Interviewer: The target is a sensory transduction histidine kinase from Rhodospirillales, possibly a single domain of it: MVAALMDVIPHPIFFKGRDGRYLGCNSHFCQMLGYGYEEVVGKTVFEIAPSNLAQVYHEADLKLMEAGGTQCYASSVKYGDGLTRRGVFFKSVFHDKDGAPAGLVGMFYPMEFMLHVIDM

The starting binder is a nanobody: QVQLVESGGGSVQAGGSLRLSCAASGSIIDLIIMGWFRQAPGKEREGVAALLNSDGSTYYANSVKGRFTVSLDNAKNTVYLQMNSLKPEDTALYYCAALASSVGARPSFSGFYYWGQGTQVTVSA

Folding the sequences together gives this model.
């Protein structure tokens, strides 16, 4: 059910644990990066993205986990076709059943879709 | 705390031109996207044009490509919408919108966080 819901949203979605390792992603995220699901889960951003972009993502994740709540910032992603594209990350902290921060969920919203943001 | 004020709306005959302005004030350092939406009576609000502040990249709705141009004057913190070859179907209330980078705030998945009050554009046949 969760995976099917994540794929109904036509944008790359991912989630990570407190240790910064991917816990999962939707098929759009996999297609964006050119990886299979199994190649993403368990990895850090430094293992799957160029180091300069990975550093940006890592520092942003640390700020989000420290501040709590939500995060929005412009950045870039290197796609599986070798091209780097601009867009916006939207991220939010999620909590375990005891109310403690457990990780984050994020979406990358490519620039070409900026005017197609609707209530989903 | 960003305030967006639109101006430049009005009435024009089909085929005419208008230039809308949106002045941003307040805590504008963190603005990452500025753009324009419109809403005609009885219709849903739709995106018209957007600009990514960092490199000037632009995106346009298909219905306005080739006719409208969005641009930014950094010195005045003002985004413009040059509207040429206007058609009656362009009649709408036009809103300036902006997305700011943030941490700890609730981001908008609609792509724009701050909204102006709107400026009316009316295109007569």
């Amino acid at each position: 059910m969760v995976a099917a819901l994540m794929d109904v949203i036509p944008h790359p979605i991912f989630f990570k644990g407190r240790d910064g390792r991917y816990l999962g992603c939707n098929s759009h995220f996999c297609q964006m990066l050119g990886y299979g699901y199994e190649e993403v889960v368990g990895k850090t951003v430094f293992e799957i993205a160029p180091s300069n972009l990975a550093q940006v993502y890592h520092e942003a994740d640390l700020k989000l986990m420290e501040a709590g709540g939500t995060q929005c910032y412009a950045s870039s992603v290197k796609y599986g076709d070798g091209l780097t594209r601009r867009g916006v990350f939207f991220k939010s902290v999620f909590h375990d059943k005891d109310g403690a921060p457990a990780g984050l969920v994020g979406m990358f919203y490519p620039m070409e879709f900026m005017l197609h943001v609707i209530d989903m | 705390q960003v305030q967006l004020v639109e101006s430049g709306g009005g009435s024009v005959q089909a085929g005419g031109s208008l230039r809308l302005s949106c002045a941003a004030s307040g805590s504008i350092i963190d603005l990452i996207i500025m753009g324009w939406f419109r809403q005609a009576p009885g219709k849903e609000r739709e995106g018209v044009a957007a600009l990514l502040n960092s490199d000037g990249s632009t995106y346009y709705a298909n219905s306005v490509k080739g006719r409208f141009t969005v641009s930014l004057d950094n010195a005045k913190n003002t985004v413009y919408l040059q509207m040429n070859s206007l058609k009656p179907e362009d009649t709408a209330l036009y809103y300036c919108a902006a997305l700011a980078s943030s941490v700890g705030a609730r981001p908008s998945f609609s792509g724009f966080y701050y909204w102006g009050q709107g400026t009316q554009v009316t295109v007569s046949a």

Designer: All the structures and binding effects here come from a prediction model, not from laboratory measurement.

Interviewer: Numbering sequentially along each chain, what would you anticipate from S57→E in the binder?

Designer: Essentially no change in predicted binding. S57, in CDR2, has no stable contact with the target, and glutamate only grazes the target's R86, forming no salt bridge despite their opposite charges. The starting nanobody remains the working design.

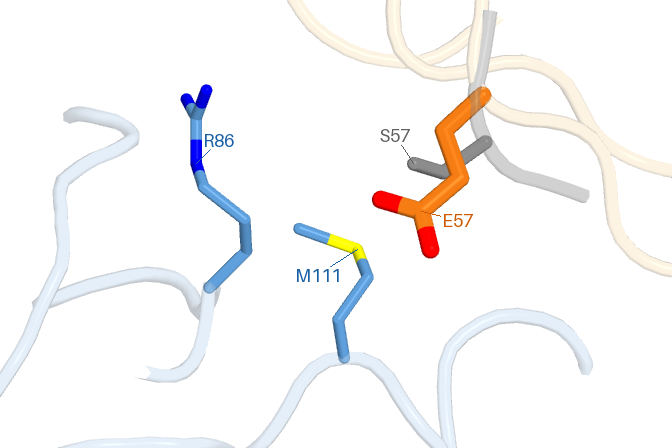
S57→E near target R86 and M111, with the old side chain gray, the new one orange and target residues blue. These views use one predicted model apiece and draw its polar contacts as dashes; the discussion ignores those that don't recur across predictions.

Interviewer: How would you characterise V103→A, in CDR3?

Designer: Unfavourable: predicted binding suffers. Valine rests against the target's Q71, while the shorter alanine makes no lasting contact. The neighbouring binder residue, S102, also loses its backbone hydrogen bond to target C72, so valine may help seat the loop along that strand. Valine stays.

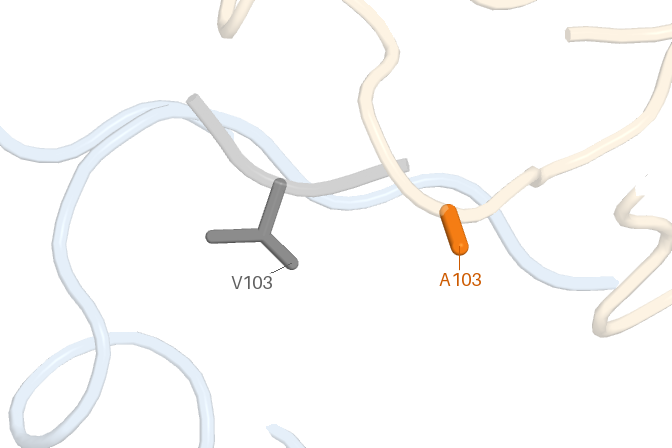
V103→A, with the old binder overlaid on the new pose and no target residue near enough to draw.

Interviewer: Does S102→Y make this a better binder?

Designer: Yes, it is predicted to. Tyrosine keeps this CDR3 position's backbone hydrogen bond to target C72 and adds packing along T70, Q71 and C72. The broad ring probably covers enough of that strand to outweigh contacts lost elsewhere with target V88 and F90. This mutant becomes the working design.

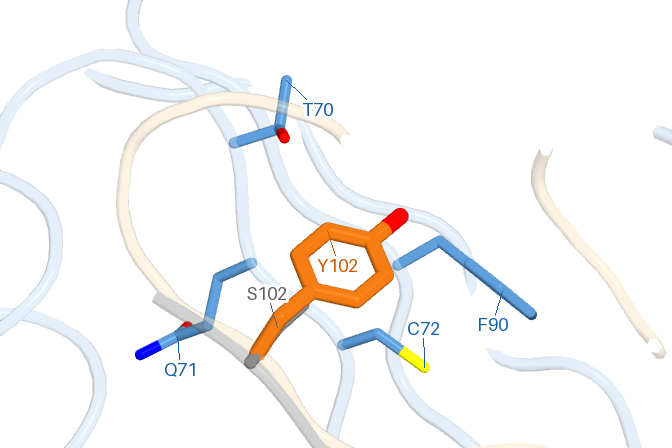
S102→Y with target T70, Q71, C72 and F90.

Interviewer: What would you expect from Y59→Q, in CDR2?

Designer: About the same modelled binding. Tyrosine lies against the target's M111, whereas glutamine hydrogen-bonds to the backbone of target E112, M114 and L115 and nestles against the latter two. Polar groups must shed water to make such bonds, which may cancel the gain. It isn't carried forward.

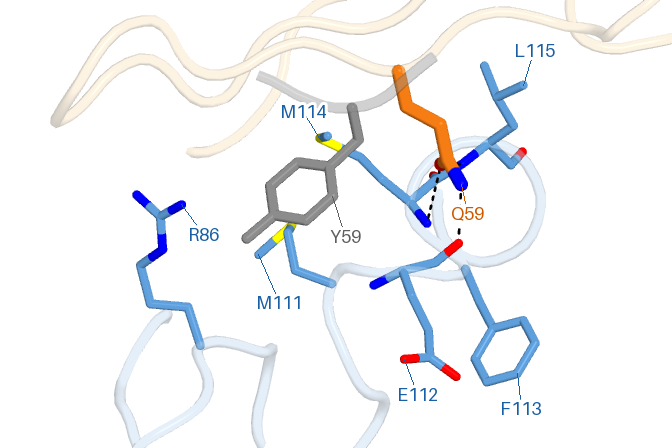
Y59→Q with target R86, M111, E112, F113, M114 and L115.

Interviewer: What is the effect of F112→L, in the binder's CDR3?

Designer: Favourable: computed binding improves. Phenylalanine only skims the target's V117 and I118, while leucine settles against C72. Binder V103 also reaches target K63, and binder G104 and R106 gain backbone hydrogen bonds to target G69 and T70, respectively. The smaller hydrophobic side chain seems to let the loop fit more closely. It joins Y102 in the working design.

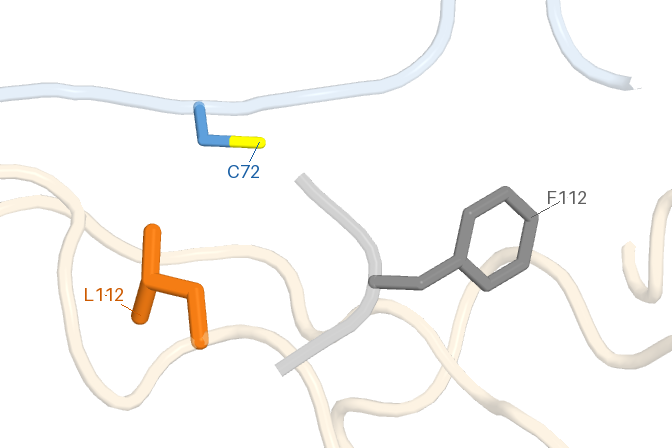
F112→L with target C72, the old binder overlaid on the new pose.

Interviewer: Does S101→G improve the binder?

Designer: No, it is predicted to be far worse. This CDR3 serine only brushes the target's C72 and Y73, and glycine still brushes C72. But binder Y102 loses its packing against target T70, binder G104 its bond to G69, and framework R45 its salt bridge to target D119. Glycine's flexibility may loosen the loop, and serine stays.

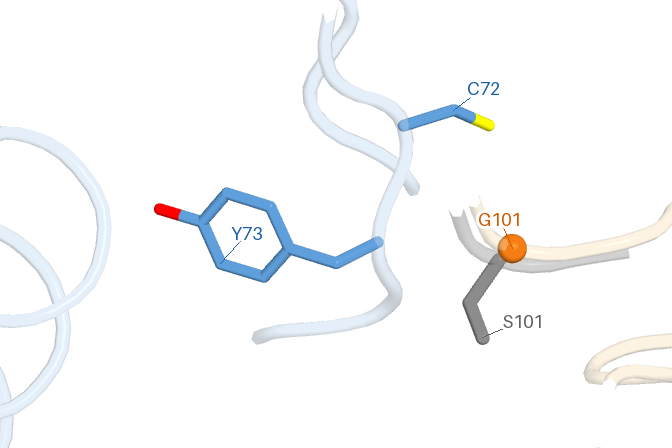
S101→G with target C72 and Y73.

Interviewer: If you tried G104→N, what would you anticipate?

Designer: A steep decline in predicted binding. Glycine pairs its backbone with the target's G69 and T70. Asparagine loses those hydrogen bonds and makes only glancing contact with target A67, G68 and T70. This part of CDR3 may need a shape or close approach that a side chain hinders, so the working design is unchanged.

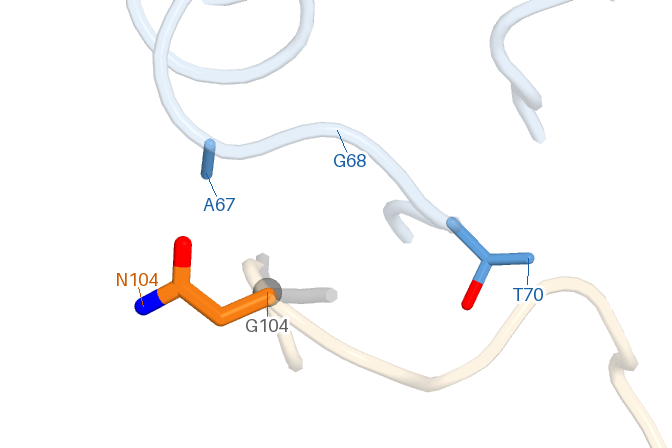
G104→N with target A67, G68 and T70.

Interviewer: Characterise Y102→H together with G104→M.

Designer: Strongly unfavourable for modelled binding. Histidine keeps the backbone bond to target C72, lies along T70 to C72 and adds a hydrogen bond to T70. Methionine keeps the backbone bond to T70 but loses the one to G69. Losing glycine is a plausible cause, though the pair doesn't isolate it. Neither is kept.

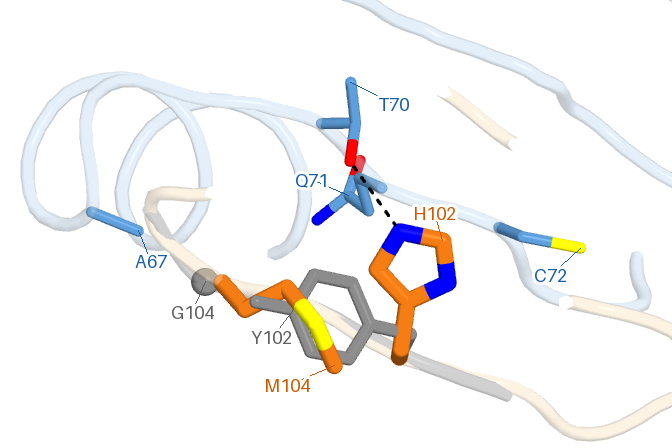
Y102→H and G104→M with target A67, T70, Q71 and C72.

Interviewer: Does I32→V, in CDR1, make a better binder?

Designer: No, a worse one in the predictions. Isoleucine spans the target's Y73, A74 and V88, while valine, a carbon shorter, reaches only A74. The extra length appears necessary to cover this hydrophobic patch, and isoleucine stays.

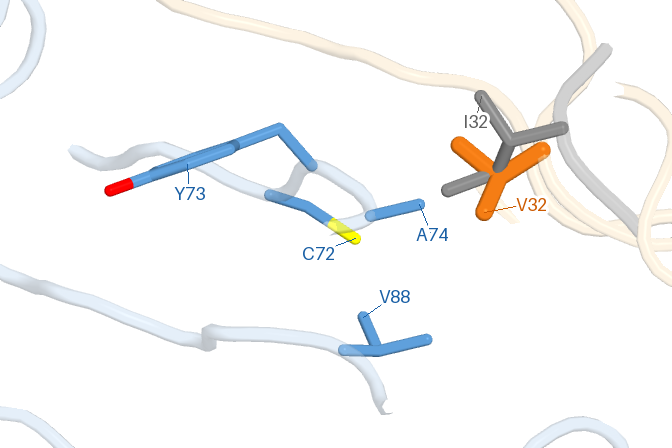
I32→V with target C72, Y73, A74 and V88.

Interviewer: What would you expect from L52→G with F109→Y?

Designer: Essentially no change in computed binding. In CDR2, glycine gives up leucine's contact with target R86. In CDR3, phenylalanine sits against target T70, C72, F90 and K91, while tyrosine finds no stable partner. Binder S101 and Y102 gain some packing, but backbone bonds are lost too, so the contacts don't explain the even result. The pair is set aside.

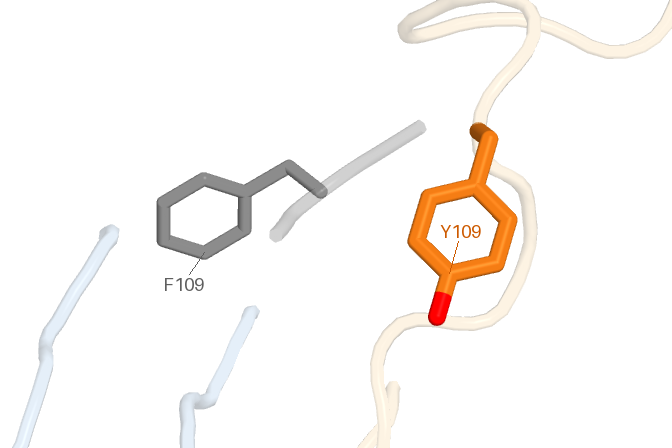
F109→Y, with the old binder overlaid on the new pose and no target residue near enough to draw.

Interviewer: How do A50→H and Y102→Q together affect binding?

Designer: Very unfavourably, by prediction. At CDR2 position 50, faint contact with target L115 becomes packing against M114 and L115. Glutamine trades tyrosine's packing against target T70 for hydrogen bonds, while binder G104 and R106 lose backbone pairing with target G69 and T70. Neither replacement can be blamed alone, and both are dropped.

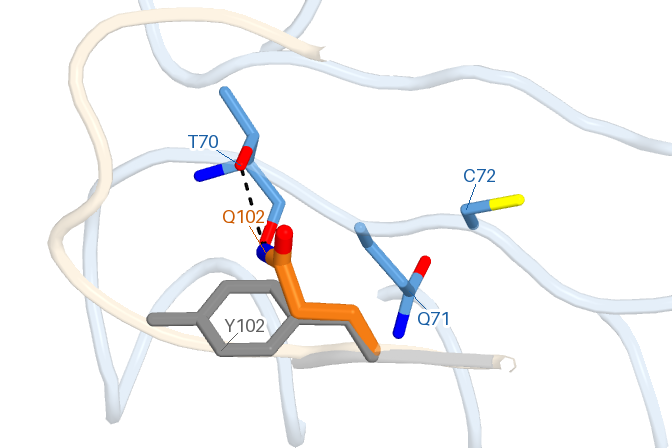
Y102→Q with target T70, Q71 and C72.

Interviewer: Do Y59→T and Y113→F make this a better binder?

Designer: Yes, the predictions say they do. Threonine keeps the contact with target M111 and adds L115. In CDR3, the ring at 113 leaves target M120 for F90 and V117, a greasy surface that may suit a ring without a hydroxyl. Binder I33 also gains target V88, though binder R45 loses its salt bridge to D119. The credit can't be divided, and both enter the working design.

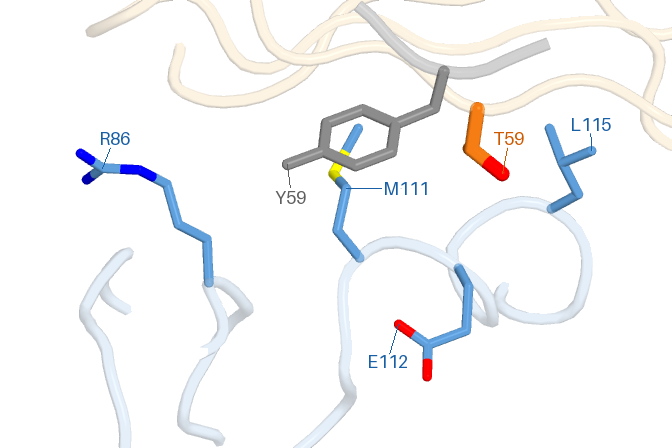
Y59→T with target R86, M111, E112 and L115.

Interviewer: What would you anticipate from the reversion Y102→S?

Designer: A decline in predicted binding. Serine keeps the backbone bond to target C72 but not the packing against T70, and binder G104 and R106 lose hydrogen bonds to target G69 and T70. That suggests the ring also steadies the residues after it. Tyrosine stays.

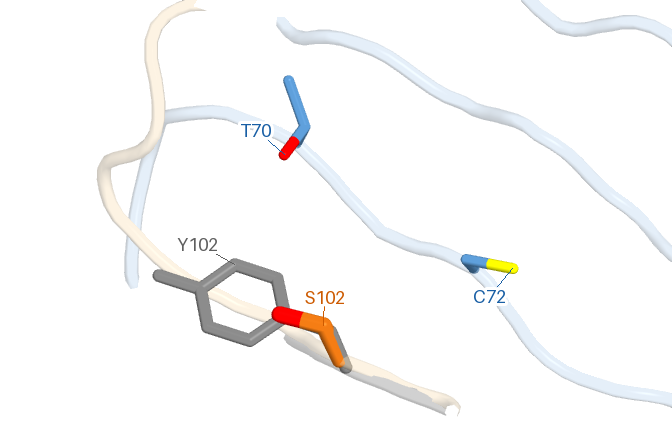
Y102→S with target T70 and C72.

Interviewer: How would you characterise Y102→N?

Designer: Unfavourable: modelled binding suffers. Asparagine keeps the bond to target C72 and hydrogen-bonds to the backbone of T70, but the ring's packing goes, as does binder G104's bond to target G69. A polar contact seems a poor substitute here, and it isn't adopted.

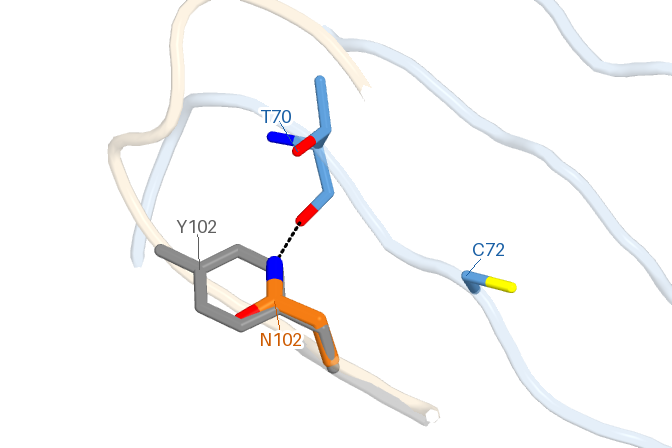
Y102→N with target T70 and C72.

Interviewer: Does V103→Y give a better binder?

Designer: No, a much worse one, as computed. Valine fits between the target's helix, at K63 and L64, and its strand, at Q71. Tyrosine leaves the helix to lie against Q71 and Y73, and backbone bonds to target G69 and T70 are lost. Since alanine also fared worse, the site appears to prefer a medium-sized side chain. Valine is retained.

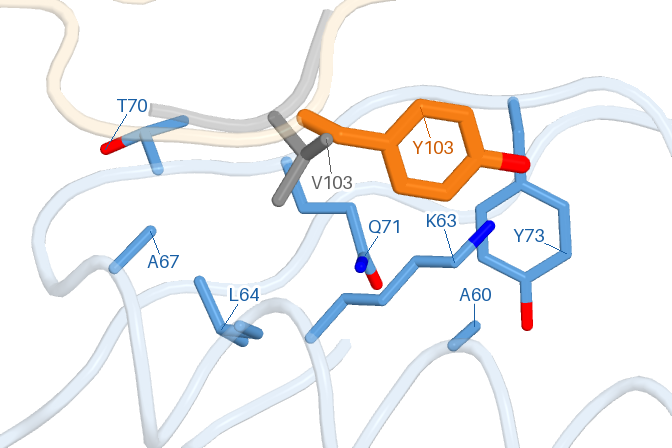
V103→Y with target A60, K63, L64, A67, T70, Q71 and Y73.

Interviewer: If you tried Y102→L, what would you expect?

Designer: A large drop in predicted binding. Leucine preserves the backbone bond to target C72 but loses the packing against T70, and binder V103 slips away from target L64. Hydrophobicity alone doesn't seem to replace the flat ring. The working design stands.

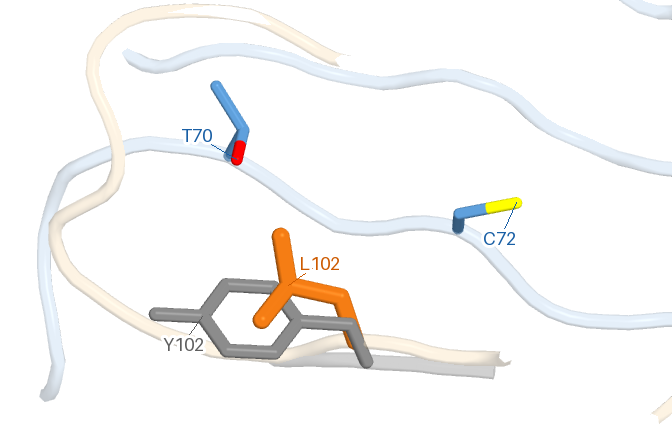
Y102→L with target T70 and C72.

Interviewer: Characterise L51→I combined with Y102→I.

Designer: Unfavourable: computed binding suffers greatly. Either residue at CDR2 position 51 scarcely reaches target M111. Isoleucine at 102 keeps the bond to target C72 but leans on Q71 instead of T70, and the loop loses its hold on target L64 and G69. Position 102 is the likelier cause, though that is an inference. Neither is kept.

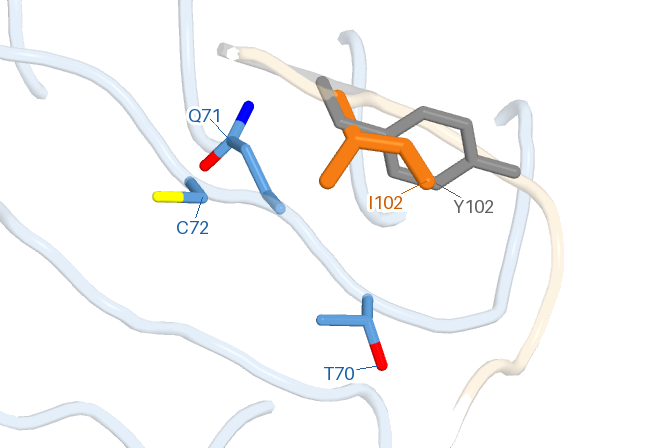
Y102→I with target T70, Q71 and C72.

Interviewer: Which design comes out best overall?

Designer: The one carrying Y59→T, S102→Y, F112→L and Y113→F. It is predicted to bind far better than the start, with a confidently modelled interface. Its sequence is: QVQLVESGGGSVQAGGSLRLSCAASGSIIDLIIMGWFRQAPGKEREGVAALLNSDGSTTYANSVKGRFTVSLDNAKNTVYLQMNSLKPEDTALYYCAALASYVGARPSFSGLFYWGQGTQVTVSA

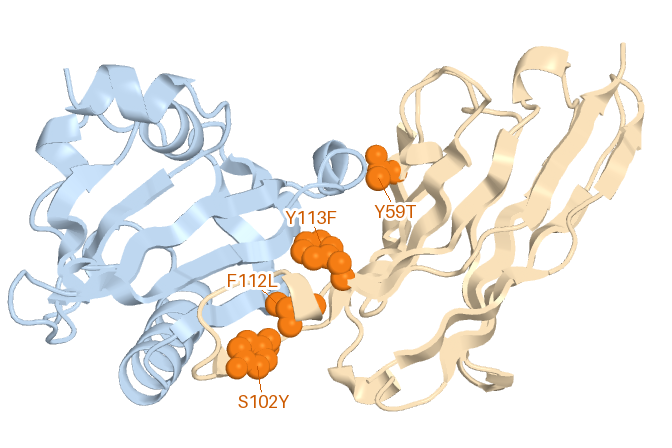
The whole final complex, with the target pale blue, the binder pale orange and side chains that differ from the start as orange spheres.

Interviewer: What does this target want from a binder?

Designer: The predictions favour a CDR3 whose backbone, at 102, 104 and 106, pairs with the target's G69, T70 and C72. Along that stretch they prefer serine over glycine at 101, tyrosine at 102 to cover the strand, a compact valine at 103 against the helix, and glycine at 104.

Around it they favour hydrophobic cover: binder I32 on target Y73, A74 and V88, binder L112 on target C72, and, as a pair, binder T59 on target M111 and L115 with binder F113 on target F90 and V117. Binder I33 and L99 add packing and D55 forms a salt bridge with target R86, but no mutant tests them.

They argue against shortening the binder's I32, putting glycine at 101, making 103 much smaller or larger, adding a side chain at 104, or exchanging Y102 for a small polar or aliphatic residue. New side-chain hydrogen bonds alone are no sign of progress, and most mutants predicted to bind worse lose part of CDR3's backbone pairing with the target.